# Antibody side chains at the surface of a bacterial GTP-binding protein

Target, a bacterial GTP-binding protein (residues written without a prefix): MIEKHDLHHEFPEYYDRIHELKTHDSHFARLFEEYHDLNREILRIEEGIENTTDEYLEELKKKRLLHKDKLYSMITNN

Starting antibody Fv (H: marks the heavy chain and L: the light, each numbered sequentially): VH: EVQLVESGGSVVQPGRALRLSCAASGIAIDRGNSYWVRQAPGKGLEWLGVITAHLDKTYYADSVKGRFTISRDNSKNTLYLQMNSLRIEDTAVYYCAKEWYPPDDPDSYEGVWGQGTTVTVSS VL: QSVLTQPRSVSGSPGQSVTISCTGTSSDLEKSKSISWYQQHPGKAPKFMIYDISKRPSGVPDRFSGSKSGNTASLIISGLQAEDEADYYCSSAGEGGQRVFGGGTQLTVL

Modelled complex:
Amino acid sequence: MIEKHDLHHEFPEYYDRIHELKTHDSHFARLFEEYHDLNREILRIEEGIENTTDEYLEELKKKRLLHKDKLYSMITNN
Amino acid sequence: EVQLVESGGSVVQPGRALRLSCAASGIAIDRGNSYWVRQAPGKGLEWLGVITAHLDKTYYADSVKGRFTISRDNSKNTLYLQMNSLRIEDTAVYYCAKEWYPPDDPDSYEGVWGQGTTVTVSS
Amino acid sequence: QSVLTQPRSVSGSPGQSVTISCTGTSSDLEKSKSISWYQQHPGKAPKFMIYDISKRPSGVPDRFSGSKSGNTASLIISGLQAEDEADYYCSSAGEGGQRVFGGGTQLTVL
Repeated sequence: MIEKHDLHHEFPEYYDRIHELKTHDSHFARLFEEYHDLNREILRIEEGIENTTDEYLEELKKKRLLHKDKLYSMITNN
Repeated sequence: EVQLVESGGSVVQPGRALRLSCAASGIAIDRGNSYWVRQAPGKGLEWLGVITAHLDKTYYADSVKGRFTISRDNSKNTLYLQMNSLRIEDTAVYYCAKEWYPPDDPDSYEGVWGQGTTVTVSS
Repeated sequence: QSVLTQPRSVSGSPGQSVTISCTGTSSDLEKSKSISWYQQHPGKAPKFMIYDISKRPSGVPDRFSGSKSGNTASLIISGLQAEDEADYYCSSAGEGGQRVFGGGTQLTVL
């Protein structure tokens, strides 16, 4: 199993920062969980485990990107 | 512990409407997909529909499409099934169910069902 | 229209293994990776036992296993115990986000 969009894998240089935010910032922790839920659902659809429409999959991917951008902004801000 | 508790089942006449509720605890209602399933007396399980976690998309079985509507209220952590134009064949125990990935165990997949609520449609 | 066919009943003795089959129409189940199994004791809600053909949720003993060959999915229960006496349902993904259940199988432990 490969987690192509795991946040730690995407931003390995920020590993300690991500860990700190996840444990001490409840807003970040909630967004982190939502990102991973989106990622797992997208992966299941792309692997053919779940069936859906192409439109639904594309909207999920847009939402994942939006969450990633929000998380990245929090990781890189002081 | 994650729990789902259905309510709102009653005895109603054909043609009437009824709204079922599914209160969630231990999990946010918008985490993972949420399903309604029913079981007529002495029969098997029948999938009715789903509301998706992230985009509020709904899909319905052909048997209830156009009559039943799934919704949720995140502020009350509650899933709903609005049943319109009820028929005698809608008599069943109605279950809500959720399936999701736990945030602290991403390789696990979990599922939970409520205890069910009984709807009886009779004249 | 997808239909999942299960035997009406199967039986086994404590300690033995039993297999419950779930056969679909030719192309739908054969290609499906989203096959689940549920256990239901009388008067109780179903319990999630197997997902994605062969994977177990947390808390489900490893004596429950799943497989698929061609257009037939199987639930295998080894080391049969009295509490395994229940109804068992397979389920598969359908078109457009829908799901379908099999008709159910009554397992008797003798």

All structures and effects here came from comparing computer-predicted complexes, and none was measured.

## 1. L:K33H and L:G94Q

L:K33 hydrogen-bonded to the backbone of E47 and lay against I49, while L:G94 grazed N51. Swapping both was predicted to destabilize the complex. The model could not place the mutant reliably. Histidine may have lacked lysine's reach, or glutamine may have crowded the target's loop.

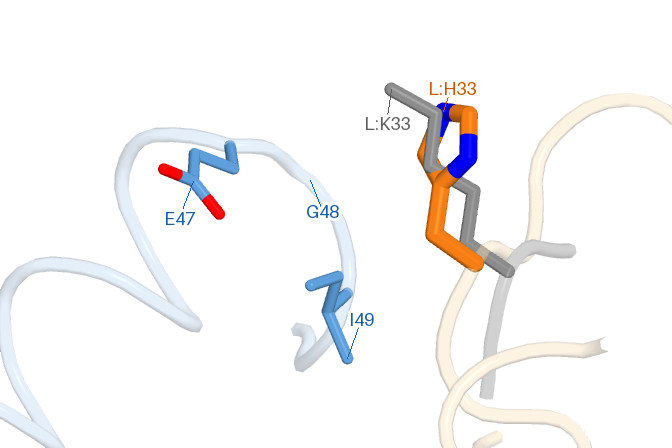
L:K33H beside E47, G48 and I49, with the old side chain gray, the new one orange and target residues blue. In every panel, a dashed line is a polar contact in that particular model; a bond that most other predictions lack is treated as absent in the text.

## 2. H:R31P and H:N33Y

H:R31 formed salt bridges with E33 and D37, and H:N33 brushed E41. Predicted binding was weaker than for the starting design, with no dependable pose. Proline cannot pair with acids and restricts the backbone, a plausible cost, though the tyrosine may also have contributed.

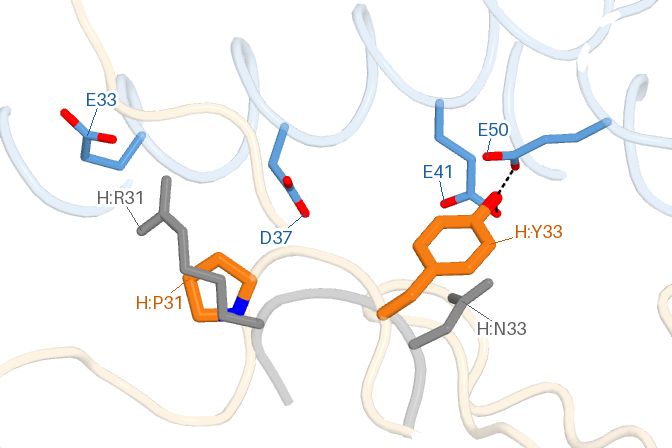
H:R31P and H:N33Y with E33, D37, E41 and E50.

## 3. H:N33I, H:H54R, H:L55V and H:Y101R

H:N33 lay at the edge of E41. H:H54 rested against D37, L38 and L60, and H:L55 against Y56, E59 and L60. H:Y101 leaned on R40 and R44, hydrogen-bonding to the latter. By the model, this mutant was less likely to bind, and its position was uncertain. Arginine at H:101 could have repelled the target's arginines, while the swaps at H:54 and H:55 may have spoiled the fit around L60.

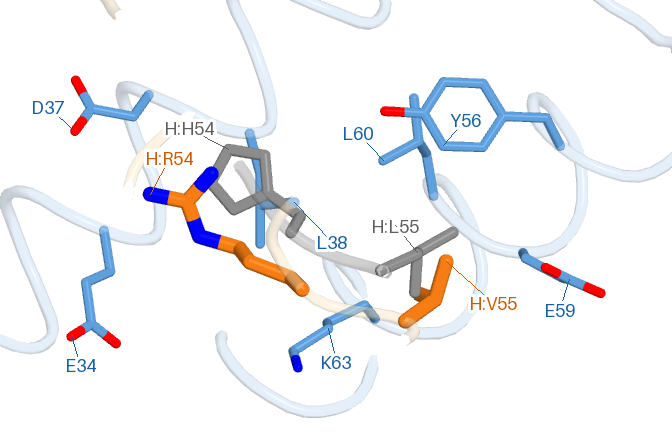
H:H54R and H:L55V near D37, L38, Y56 and L60.

## 4. H:R31Q, H:H54R, H:Y101K and L:Y51W

The original H:R31 paired with E33 and D37, H:H54 met D37, L38 and L60, and H:Y101 lay along R40 and R44. Framework residue L:Y51 had no consistent contact. Together the swaps weakened predicted binding and left no trustworthy pose. Removing a positive charge beside acids while adding one beside arginines probably mismatched the surface.

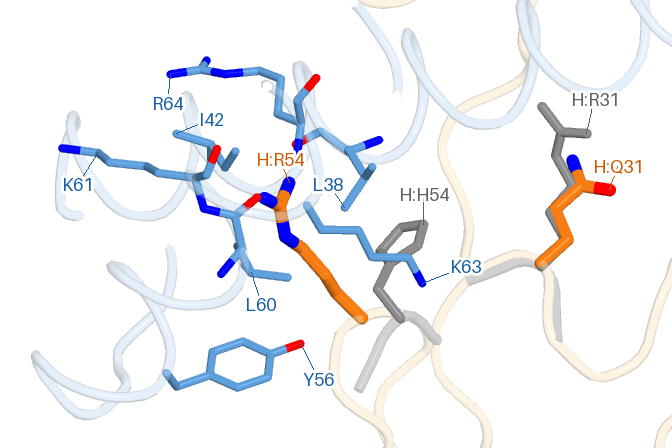
H:H54R and H:R31Q overlaid on the earlier design's pose, with L38, Y56, L60 and K63.

## 5. H:T52I and H:L55K

H:T52 touched Y56 and hydrogen-bonded to it, and H:L55 covered Y56, E59 and L60. The complex was predicted to be less stable, and no clear arrangement emerged. Isoleucine lacks threonine's hydroxyl, and lysine brings charge to a partly hydrophobic patch, so either could have been responsible.

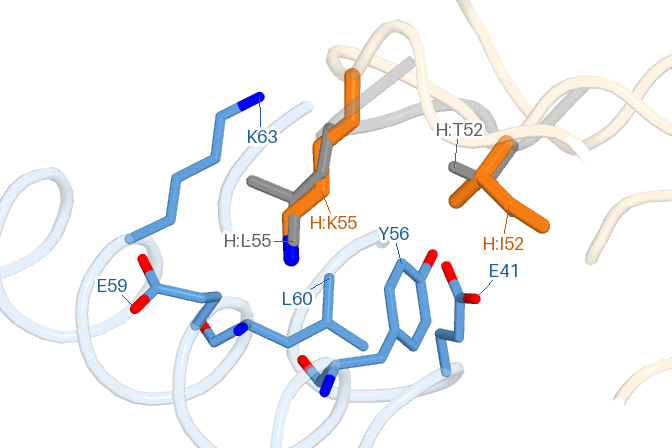
H:L55K and H:T52I overlaid on the earlier design's pose, near Y56, E59 and L60.

## 6. L:S34A and L:G94M

L:S34 sat against I49, and L:G94 only skimmed N51. The model judged this mutant less likely to bind and could not settle its orientation, so the starting design remained the current lead. As with glutamine, a side chain at L:94 may have been hard to accommodate, although losing the serine hydroxyl could also have mattered.

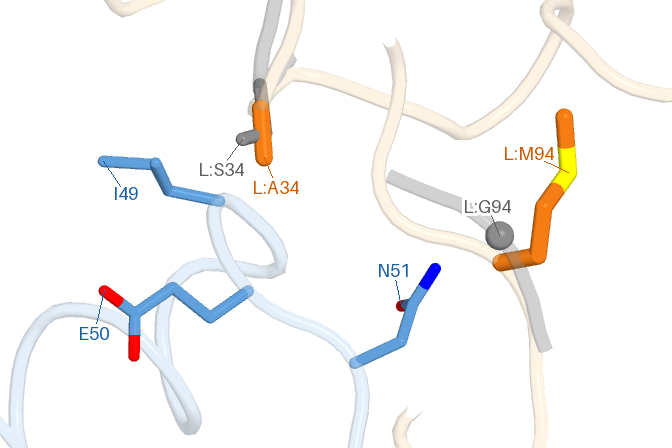
L:S34A and L:G94M beside I49, E50 and N51.

## 7. H:G32Y and L:G97F

H:G32 had no lasting contact, and L:G97 lightly touched N51. These swaps were predicted to stabilize the complex, and the mutant became the current lead.

H:Y32 settled against D37, and L:F97 against T52 and Y56. The rings probably filled space the glycines had left empty. That apparently outweighed losing the H:T52 hydrogen bond to Y56 and the H:P103 contact with E33, though neither ring was tested alone.

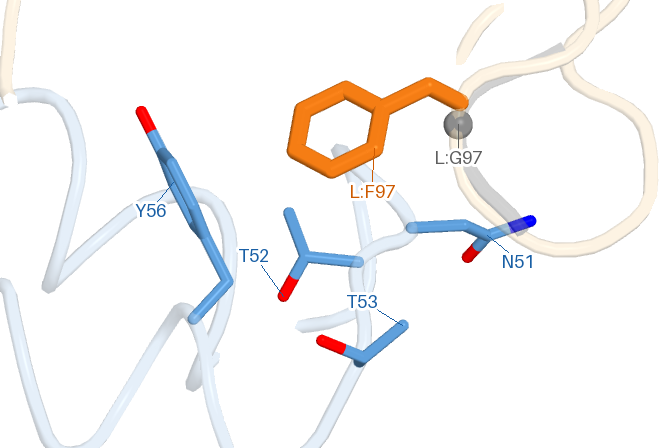
L:G97F with N51, T52, T53 and Y56.

## 8. H:Y32T, H:T52I, H:Y59F and L:F97I

In the current lead, H:Y32 contacted D37, H:T52 met Y56, H:Y59 grazed Y56, and L:F97 covered T52 and Y56. Predicted binding was far weaker, with no reliable pose. The shorter, branched residues at H:32 and L:97 may have failed to span the gaps the rings had filled, but the other swaps also altered the surroundings of Y56.

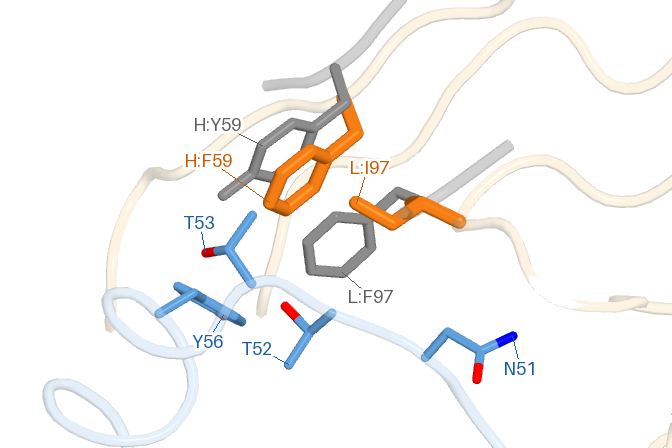
L:F97I and H:Y59F near T52, T53 and Y56.

## 9. L:S34A and L:G94M

This pair was now applied to the current lead, where L:S34 touched I49 and the L:G94 backbone hydrogen-bonded to N51. The predicted destabilization was large, and the placement was again uncertain. Glycine may have allowed a close backbone approach that methionine prevented, although its effect could not be separated from the alanine's.

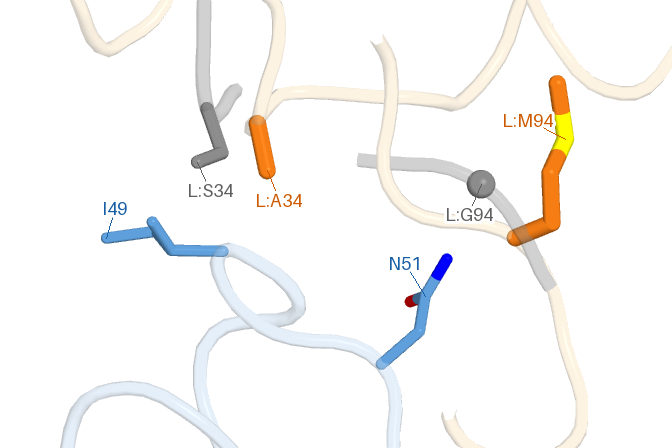
L:S34A and L:G94M with I49 and N51.

## 10. H:R31W and L:G96R

H:R31 still bridged E33 and D37, while L:G96 brushed N51 and T52. The mutant was much less likely to bind, by the model, which found no convincing pose. Like proline and glutamine, tryptophan could not supply the charge for those salt bridges. This suggested a need for a basic residue at H:31, though L:R96 may have carried its own cost.

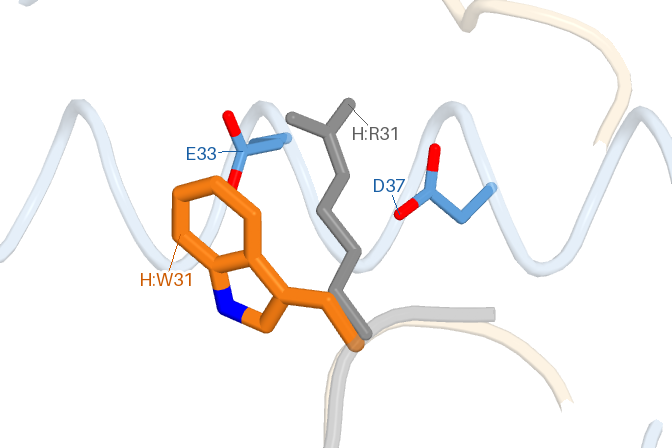
H:R31W overlaid on the earlier design's pose, beside E33 and D37.

## 11. H:N33K and L:G96H

H:N33 made only glancing contact with E41, as did L:G96 with N51 and T52. Predicted binding was stronger, and this mutant took over as the current lead.

H:K33 formed a salt bridge with E50, and L:H96 rested on T53. Elsewhere, H:Y109 met R44, the H:S108 backbone hydrogen-bonded to R40, and L:F97 made a backbone-to-backbone hydrogen bond with N51. Lysine offered a charge that the earlier tyrosine and isoleucine lacked, and the two swaps plausibly secured the target's loop together.

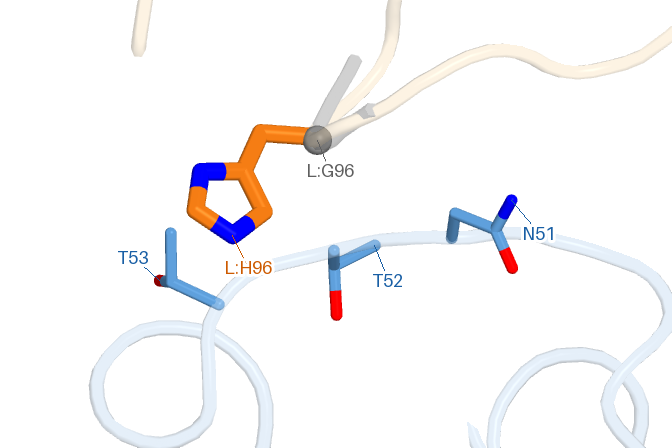
L:G96H beside N51, T52 and T53.

## 12. H:H54V and H:W100F

H:H54 lay against L38 and L60, and H:W100 had no persistent contact. Predicted stability was essentially unchanged, so neither swap was kept.

H:V54 touched E34, L38 and K63, while H:F100 made no regular contact. L:H96 gained a backbone hydrogen bond with N51 and L:F97 reached E50, but H:S108 lost its bond to R40. A compact hydrophobic residue seemed an adequate substitute for histidine beside L38.

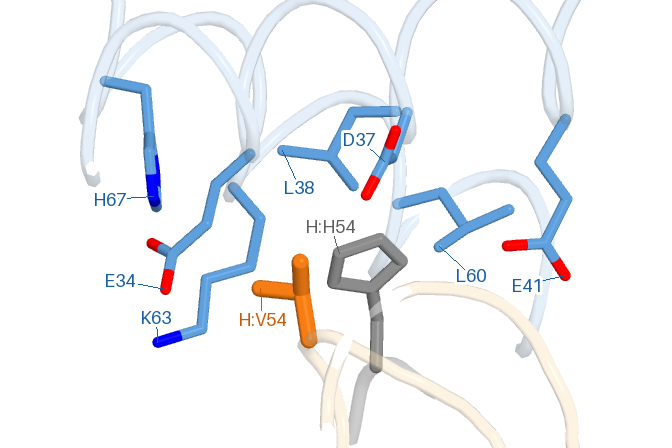
H:H54V among E34, D37, L38, L60 and K63.

## 13. H:D107E and L:A93Y

H:D107 skimmed R40, and L:A93 skimmed I49 and N51. The model found this mutant about as likely to bind as the current lead, which was retained. H:E107 only brushed M1 and R40, while L:Y93 lay against E50. There was evidently room for a ring at L:93, but the added contact brought no clear benefit.

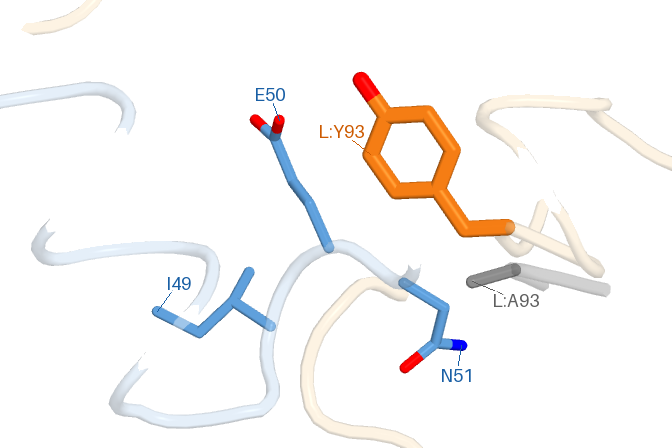
L:A93Y with I49, E50 and N51.

## 14. H:Y32K, H:Y59V, L:D52W and L:H96Y

H:Y32 contacted D37, H:Y59 had no stable partner, L:D52 formed a salt bridge with R44, and L:H96 touched T53. Predicted binding held about level, and the swaps were set aside.

H:K32 made a salt bridge with D37, L:W52 lay against R44 and I49, and L:Y96 covered T52 and T53. H:V59 made no steady contact. H:T52 regained its bond to Y56, but hydrogen bonds from H:Y101 to E50 and H:S108 to R40 disappeared, as did the H:Y109 contact with R44. H:E99 also came near the like-charged E50. Gains and losses probably cancelled.

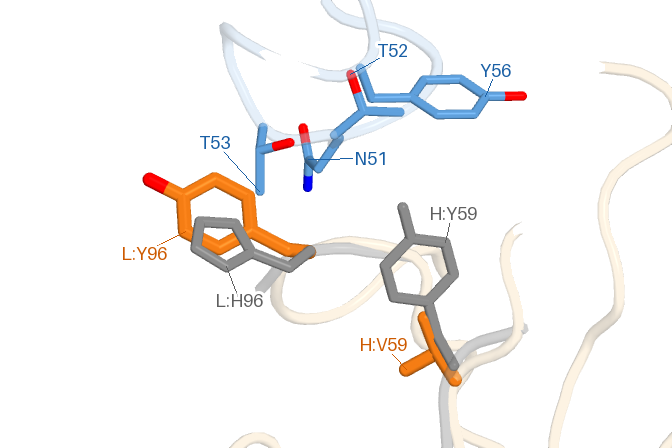
L:H96Y and H:Y59V near T52, T53 and Y56.

## 15. H:Y101S and H:D107Y

H:Y101 leaned on R40 and R44 and hydrogen-bonded to E50, while H:D107 grazed R40. The mutant was predicted neither to stabilize nor to destabilize the complex appreciably, and the current lead stood.

H:S101 kept only the R40 contact, and H:Y107 reached M1. L:H96 gained a backbone bond with N51 and L:F97 met E50, while H:S108 lost its bond to R40. The ring at H:101 seemed dispensable here, hinting that positive charge may have hurt the earlier arginine and lysine mutants.

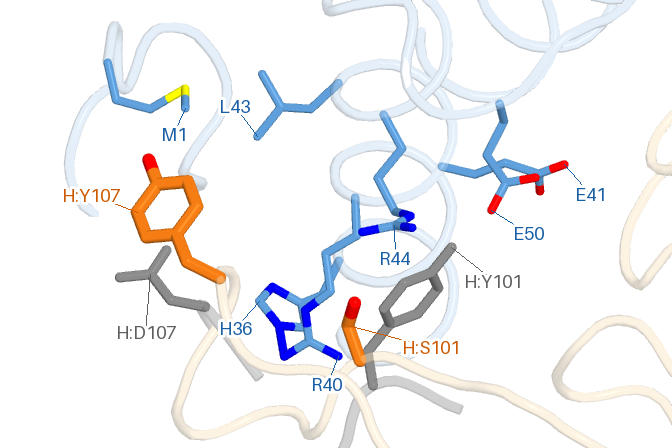
H:Y101S and H:D107Y with M1, R40, R44 and E50.

## 16. H:D105V and H:S108G

H:D105 lightly touched R40, and H:S108 hydrogen-bonded to it through the backbone. Predicted binding scarcely moved, and neither swap was carried forward.

H:V105 remained marginal, and H:G108 preserved the bond, which needed no side chain. H:H54 reached K63 and the H:Y101 backbone bonded to H36, apparently offsetting the loss of the H:Y101 bond to E50 and the L:H96 contact with T53.

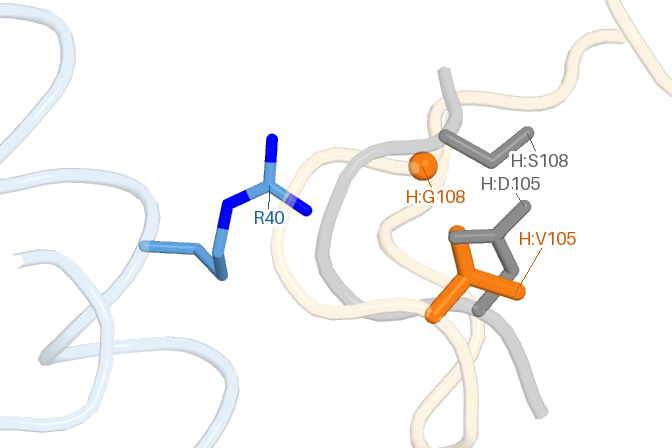
H:S108G and H:D105V beside R40.

## 17. H:D30S, H:H54V, H:Y109L and L:A93N

H:D30 had no regular contact, H:H54 met L38 and L60, H:Y109 rested on R44, and L:A93 brushed I49 and N51. By the model, the mutant was more likely to bind, and it became the current lead.

L:N93 lay against I49 and hydrogen-bonded to the backbone of G48 and I49. H:V54 touched D37, L38 and L60, while H:S30 and H:L109 had no steady partners. H:Y32 shifted from D37 to R40, and H:R31 gained a backbone bond to R40 despite their like charges. Hydrogen bonds from H:Y101 to E50 and H:P106 to R40 were lost. The asparagine amide, well suited to exposed backbone, offered a plausible explanation, but no swap was isolated.

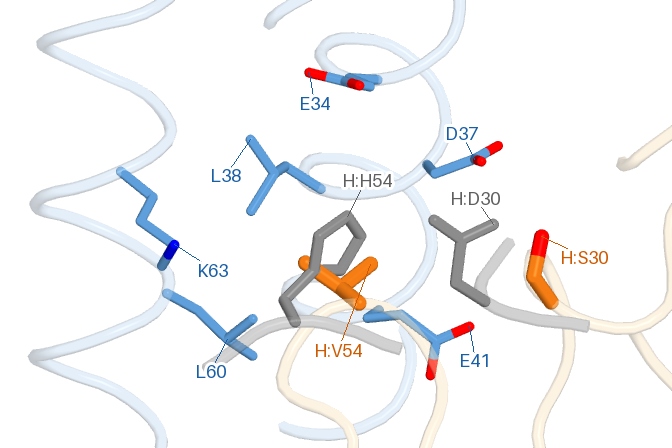
H:H54V and H:D30S with D37, L38, E41 and L60.

## What the predictions favored against this target

The best design was mutant 17, with a confidently modelled interface and far stronger predicted binding than the start. It carried H:D30S, H:G32Y, H:N33K, H:H54V, H:Y109L, L:A93N, L:G96H and L:G97F.

Final sequence: VH: EVQLVESGGSVVQPGRALRLSCAASGIAISRYKSYWVRQAPGKGLEWLGVITAVLDKTYYADSVKGRFTISRDNSKNTLYLQMNSLRIEDTAVYYCAKEWYPPDDPDSLEGVWGQGTTVTVSS VL: QSVLTQPRSVSGSPGQSVTISCTGTSSDLEKSKSISWYQQHPGKAPKFMIYDISKRPSGVPDRFSGSKSGNTASLIISGLQAEDEADYYCSSNGEHFQRVFGGGTQLTVL

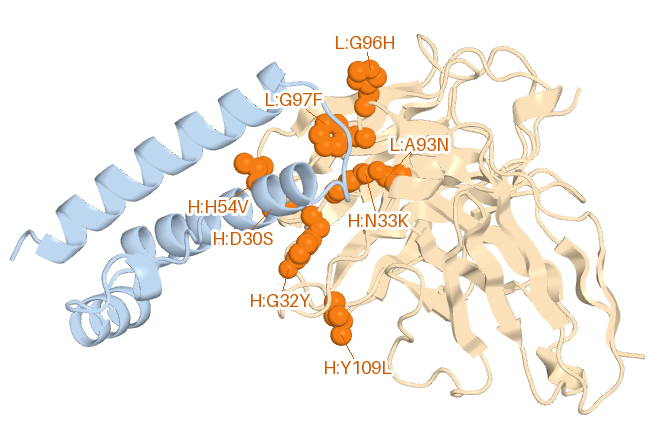
The final complex, with the target pale blue, the binder pale orange and side chains that differ from the start as orange spheres.

On the helices, the predictions favored matched charge and close packing. H:R31 paired with E33 and D37, while R40 met the ring of H:Y32 and the acid of H:D105. Uncharged H:Y101 lay along R40, E41 and R44. The patch around L38, Y56 and L60 suited hydrophobic H:V54 and H:L55, with the H:T52 hydroxyl bonding to Y56.

At the loop from G48 to T53, they favored lysine at H:33 for E50, an amide at L:93 for the exposed backbone, and rings at L:96 and L:97. Small L:S34 and L:G94 sat close to I49 and N51, and the backbones of L:94, L:96 and L:97 all bonded to N51.

The predictions disfavored mutants that removed H:R31, put positive charge at H:54, H:55 or H:101, placed isoleucine at H:52, or enlarged L:G94. Each of these changes came with other swaps, so its individual cost remained an inference.